# Designing a minibinder against acyl carrier protein

The target is acyl carrier protein from Bacillota.

Target sequence: MLQGGESMDAKEIYAKLNELVAEKTGGQQVAPDTNLADLGLDSLDRADVMMRIEDEFSIQFTEEEMTGIATLSDLEKCIEKKLAD

Starting binder sequence: SLRKLVLEVVELAPKHPEAAIKVIEEILDFVLEISKDKKDILHAKILYNNAKKNPKSLDSYIDFLAKVLRIVEKHPEQEGKLFNILEEFRRENN

Predicted starting complex, target first:
């Protein structure tokens, strides 16, 4: 049965994002409206997280998408869009 | 620390594009020497070429050096060599 098989729902994506970000934040859970800049991630941590996301979801972010992502919610929405492509 | 030095180099490299191109070429040679992972090598080459094409772009150096750090994590005995390459660049261009 293909329950939820067309795309991951937002809840599943947030759970995975929190796992990936937790490695950089010491395990703190991050709310969707949290600005990623407020997590204490330097530019290298951000690039590393984004590369891990690309690997995890088998997607590629464009430069425009990378610069336009400010919050965890922005990131989640971008992932949903790219998975639907 | 290596990460702190990388952050300093990323800020410095766009200000010295000719020197930056030389150092990222040296770093790519180092990656090719230490890694046997074809996907890592291909990805590093792509990011190197992007940085070389956009030598005043801070983001291109971030992407390249972040990838290099991921590769070096798999070869921690080689961290000192990367540190020395970056430290020389910082010293010569600061």
């Amino acid at each position: 049965m293909l329950q939820g098989g067309e795309s991951m729902d937002a809840k599943e994506i947030y759970a995975k994002l929190n796992e990936l970000v937790a490695e950089k934040t010491g395990g703190q859970q991050v709310a969707p409206d949290t600005n990623l800049a407020d997590l204490g991630l330097d530019s290298l941590d951000r690039a590393d997280v984004m590369m891990r996301i690309e690997d995890e979801f088998s997607i590629q972010f464009t430069e425009e998408e990378m610069t336009g992502i400010a919050t965890l919610s922005d990131l989640e929405k971008c992932i949903e869009k790219k998975l639907a492509d | 620390s290596l990460r702190k030095l990388v952050l300093e180099v990323v800020e410095l490299a766009p200000k010295h594009p000719e020197a930056a191109i030389k150092v990222i070429e040296e770093i790519l040679d180092f990656v090719l020497e230490i890694s046997k992972d074809k996907k890592d090598i291909l990805h590093a080459k792509i990011l190197y070429n992007n940085a070389k094409k956009n030598p005043k772009s801070l983001d291109s150096y971030i992407d390249f050096l972040a990838k290099v750090l991921r590769i070096v994590e798999k070869h921690p005995e080689q961290e000192g060599k990367l540190f020395n390459i970056l430290e020389e660049f910082r010293r010569e261009n600061n």

All structures and binding outcomes here are computed predictions, not measurements.

Trial 1. Should the binder receive I46R/N50M/D63F, recognition of the target is predicted to improve greatly. Binder D63 only grazes target A47, whereas F63 packs against target A47, M50 and M66, a nonpolar patch that plausibly prefers a ring to a carboxylate. Binder M50 settles against target E63 and M66, and binder R46 just reaches target Q60. No replacement can take sole credit, and all three enter the current lead.

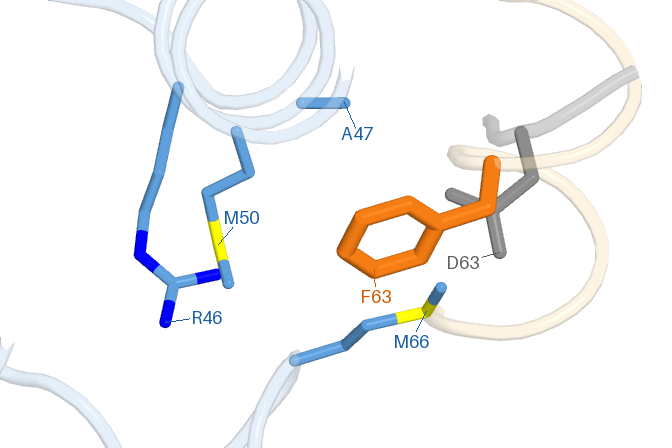
Binder D63F beside target R46, A47, M50 and M66, with the old side chain gray, the new one orange and target residues blue. The close-ups each come from a single predicted structure, whose polar contacts are dashed; only those that persist from model to model count as bonds in the text.

Trial 2. Following D59N, predicted binding is about the same. Aspartate and asparagine both rest against target T67, suggesting that the negative charge is dispensable. The current lead keeps D59.

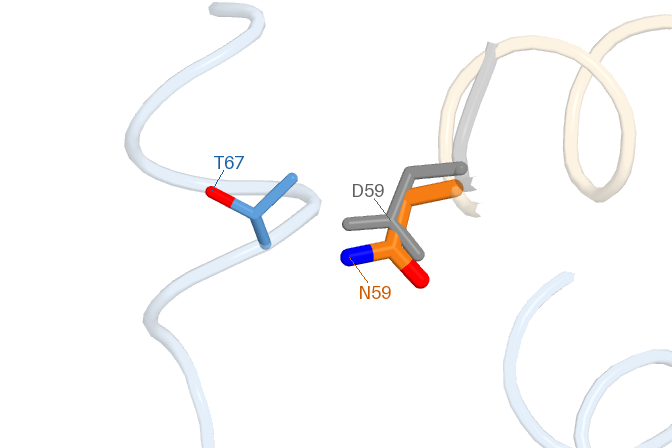
Binder D59N beside target T67.

Trial 3. R46S gives a worse predicted binder. Arginine on binder helix 3 only brushes target Q60, and serine makes no lasting contact. Arginine's reach and positive charge may suit this acidic target, though so light a contact hardly explains the loss.

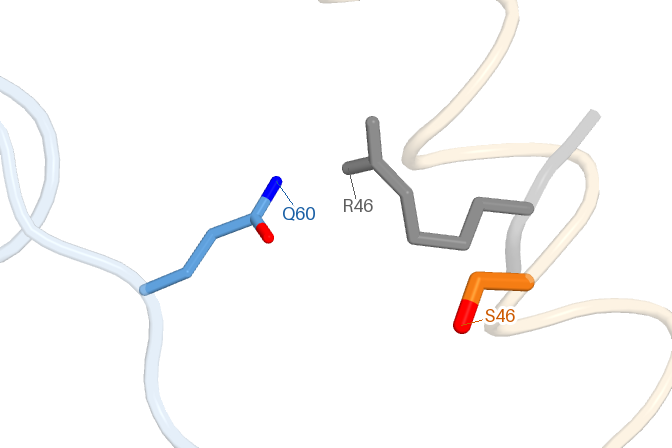
Binder R46S with target Q60.

Trial 4. Variant A66L/R70N is predicted to be affinity-lowering. On binder helix 4, leucine packs more fully than alanine against target L44, A47 and M51, but asparagine gives up arginine's salt bridges to target D48 and D55. Either lost charge pairing or crowding could be responsible.

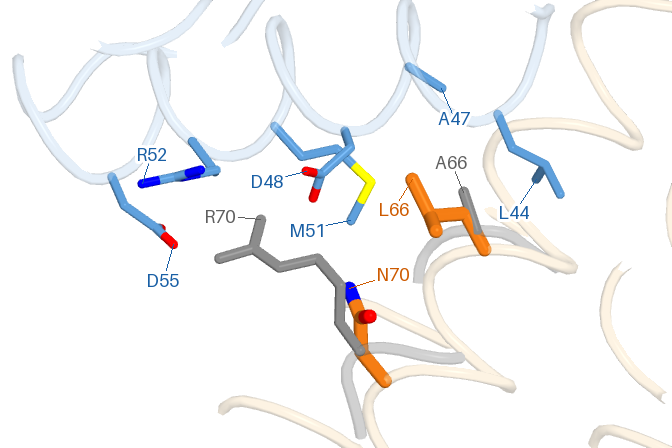
Binder A66L/R70N with target L44, A47, D48, M51 and D55.

Trial 5. For R3N/A66I, modelled affinity is far lower than the current lead's. Binder R3, on helix 1, forms salt bridges with target D42 and D45, which neutral asparagine cannot do. The variant cannot be placed reliably on the target, so its contacts are unknown and the cause remains uncertain.

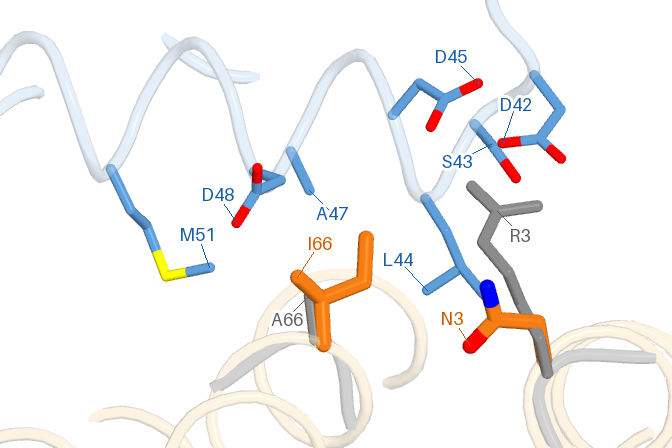
Binder R3N/A66I laid onto the earlier design's pose, near target D42, L44, D45, A47 and M51.

Trial 6. Should L7E/D59R be made, recognition is expected to deteriorate. Glutamate preserves leucine's contact with target L44 but puts a negative charge beside target D42, making repulsion a likely cause. Binder R59 still meets target T67, and its effect cannot be separated.

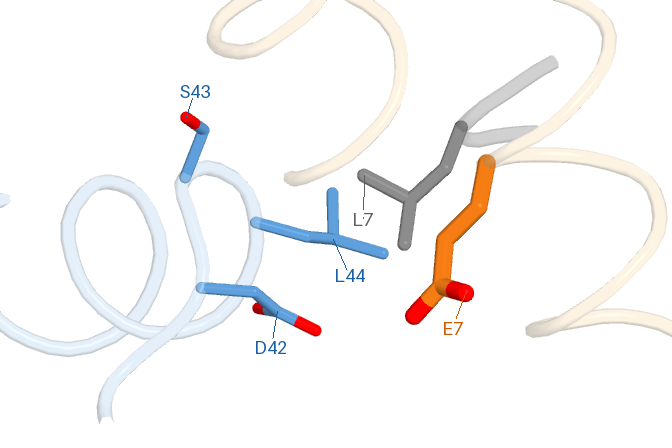
Binder L7E beside target D42, S43 and L44.

Trial 7. Following H43Y/R46E/R70E, computed binding is reduced. Binder Y43 and E46 gain hydrogen bonds to target E54 and Q60, respectively, while the salt bridges to target D48 and D55 disappear. Reversing two positive charges against an acidic surface probably outweighs the new bonds.

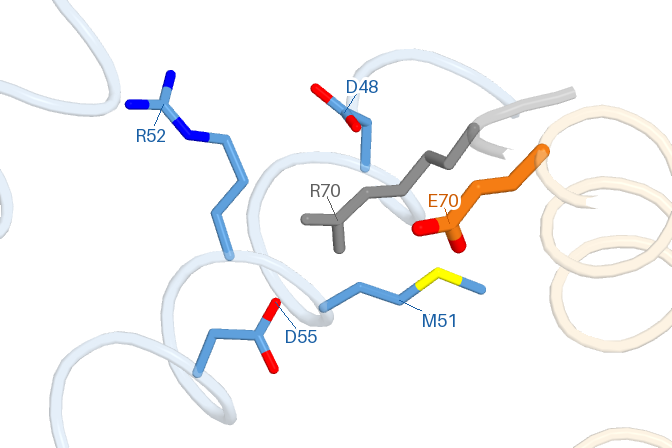
Binder R70E with target D48, M51, R52 and D55.

Trial 8. K81R brings essentially no change in predicted binding. Neither side chain at this site on binder helix 5 keeps contact with the target, and the charge is conserved. The current lead retains K81.

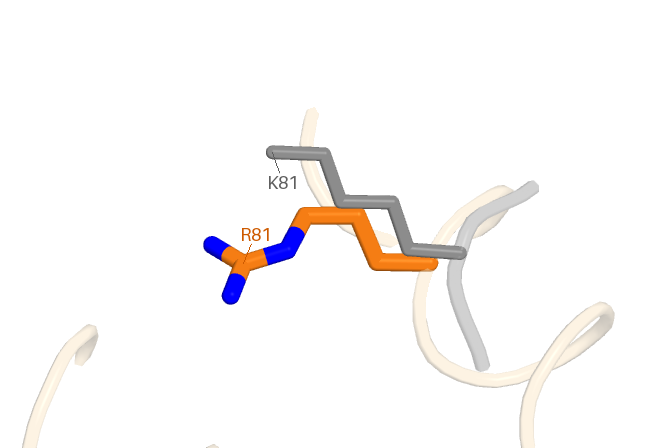
Binder K81R, with no target residue close enough to draw.

Trial 9. Variant R3H/D59S/A66I is modelled as affinity-lowering. Histidine offers a hydrogen bond to target D42 in place of arginine's salt bridges to target D42 and D45. Serine bonds to target E63, and isoleucine presses against target L44, A47, D48 and M51. As in trials 4 and 5, a lost arginine accompanies a larger residue at binder position 66, so either may be at fault.

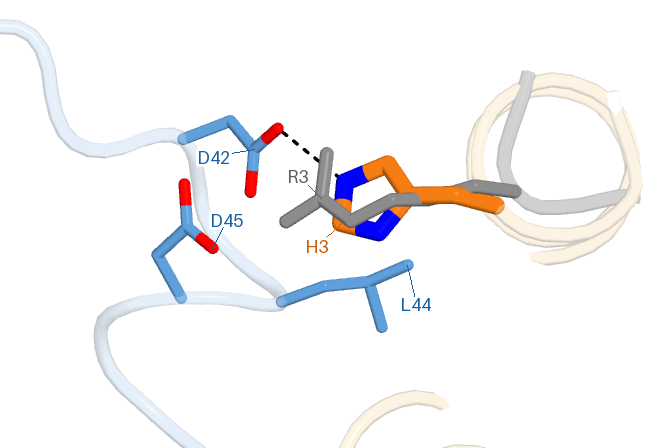
Binder R3H beside target D42, L44 and D45.

Trial 10. For L69M, predicted affinity is similar to the current lead's. Both side chains lie against target L44 from binder helix 4, so either nonpolar residue appears adequate. Leucine stays.

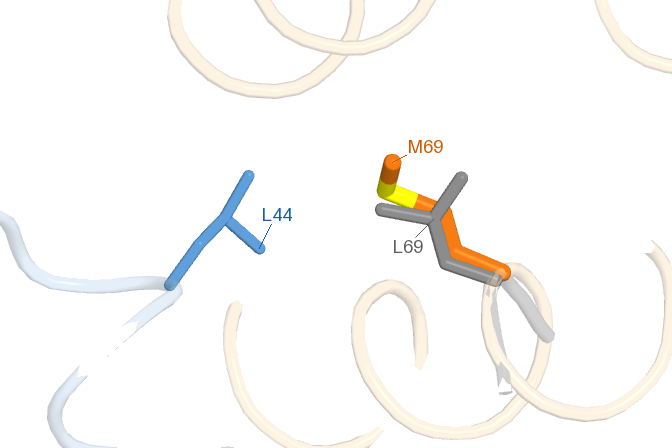
Binder L69M with target L44.

Trial 11. Should R46M/R70Q be made, recognition is predicted to deteriorate. Glutamine only skims target D48 and M51, without arginine's salt bridges, while methionine trades a faint contact with target Q60 for one with target M66. Lost positive charge is again a plausible cause, although trial 3 shows that changing binder R46 alone can be costly.

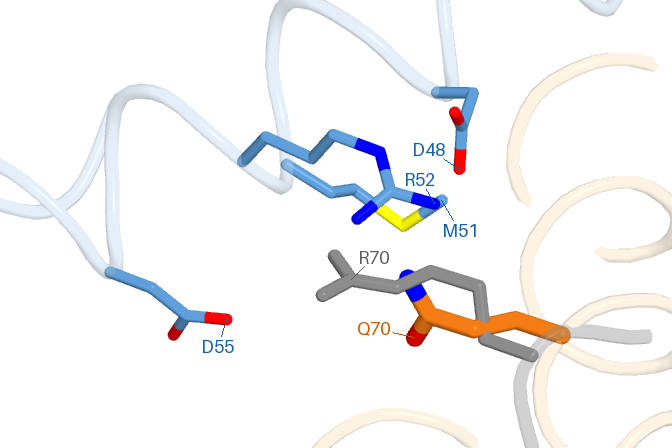
Binder R70Q with target D48, M51, R52 and D55.

Trial 12. Following K67E, modelled binding is essentially unaltered. Contact with target M51 loosens, and binder R70 loses its bridge to target D48. Meanwhile, binder K39 pairs with target D55 and binder N54 meets target E63, which may compensate. The replacement is not kept.

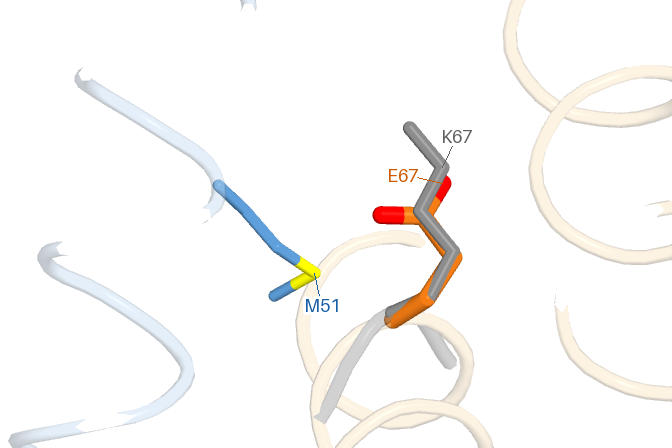
Binder K67E beside target M51.

Trial 13. L7H/I62E/F63L yields a worse predicted binder. Histidine and glutamate add hydrogen bonds to target D42 and S43, respectively. Leucine touches target M51 and M66 but lacks phenylalanine's contacts with target A47 and M50. Poorer coverage of that patch, or the cost of stripping water from the new polar groups, could explain the decline.

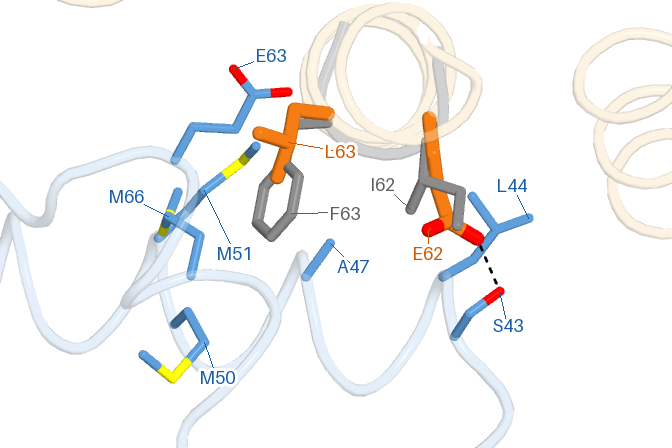
Binder I62E/F63L with target S43, A47, M50, M51 and M66.

Trial 14. Variant V6I/M50Q is predicted to be roughly affinity-preserving. Isoleucine meets target L44 as valine does, while glutamine abandons methionine's contacts with target E63 and M66. Binder L69 also leaves target L44. These lost contacts seem dispensable unless isoleucine offsets them, and the current lead stands.

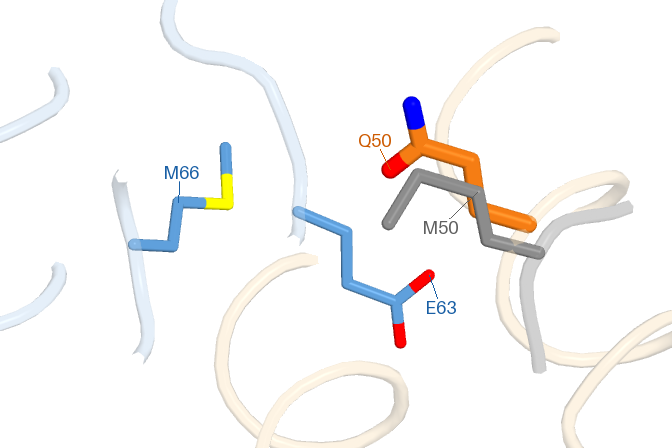
Binder M50Q with target E63 and M66.

Trial 15. For S60L, computed affinity is higher than the current lead's. Serine on binder helix 4 has no stable target partner, whereas leucine reaches target E63, M66 and T67. Binder F63 also gains contact with target M51. The larger nonpolar side chain probably extends the buried surface, and S60L joins the current lead.

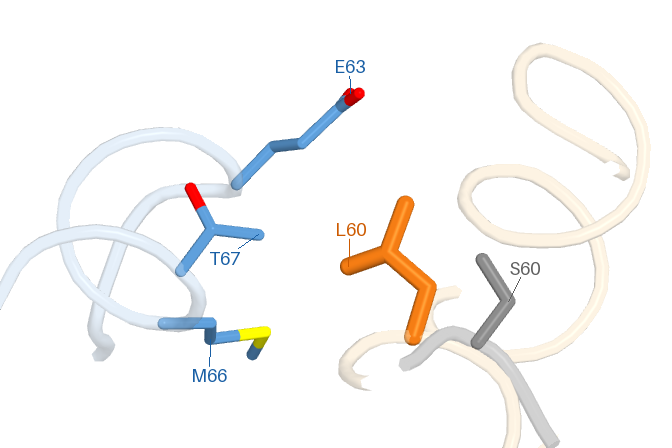
Binder S60L beside target E63, M66 and T67.

Trial 16. Should L7I/N54Q/D59P be made, recognition is expected to deteriorate. Isoleucine keeps contact with target L44 but loses target D42. Glutamine preserves the binder loop's hydrogen bond to target E63, and proline still meets target T67. These small shifts explain little, though proline might disturb the backbone of binder helix 4.

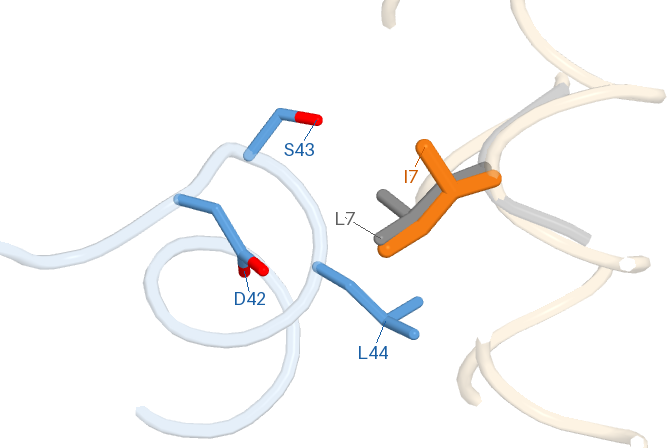
Binder L7I with target D42, S43 and L44.

Trial 17. Following H43Y/D59V, predicted binding is enhanced. Where histidine only grazes target M51 and E54, tyrosine packs against both and hydrogen-bonds to the glutamate. Valine keeps target T67 and adds target M66. Binder K39 and S57 gain polar contacts with target D55 and E63, respectively, although some packing elsewhere on target L44 and M66 is lost. Tyrosine also appears in trial 7, where the charge reversals may have masked a benefit, but neither replacement is tested alone. Both are kept.

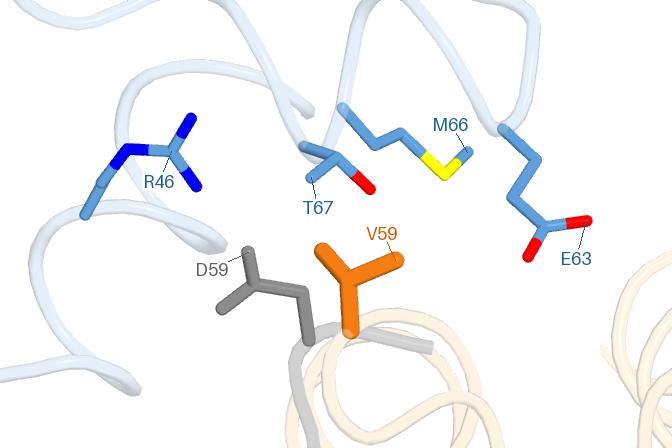
Binder D59V with target R46, E63, M66 and T67.

The best design overall carries H43Y/I46R/N50M/D59V/S60L/D63F and is predicted to bind far better than the starting design.

Final binder sequence: SLRKLVLEVVELAPKHPEAAIKVIEEILDFVLEISKDKKDILYAKRLYNMAKKNPKSLVLYIFFLAKVLRIVEKHPEQEGKLFNILEEFRRENN

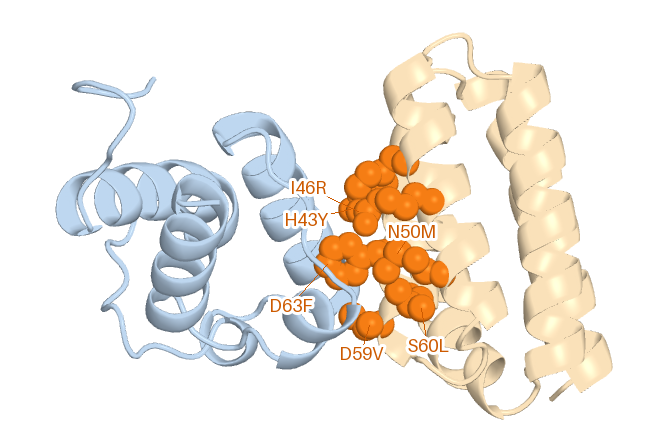
The final complex, with the target pale blue, the binder pale orange and side chains that differ from the start as orange spheres.

The predictions favor a nonpolar binder face flanked by positive charges. Binder F63 covers target A47, M50, M51 and M66, with binder V59 and L60 extending the packing toward target T67 and E63. Of these, only L60 shows a benefit in isolation. Nonpolar binder V6 and L7 cover target L44. Around this face, binder R3 pairs with target D42 and D45, binder R70 with target D48, and binder K39 with target D55. Binder R46 reaches target Q60 and the backbone of target F61. Aromatic binder Y43 hydrogen-bonds to target E54, as polar binder N54 and S57 do to target E63.

The predictions disfavor shortening binder R46 to serine. On the evidence of combined replacements, they also disfavor removing binder R3 or R70, enlarging binder A66, and placing acidic side chains opposite target D42, D48 or D55. Added hydrogen bonds do not appear to repay the loss of salt bridges or nonpolar packing.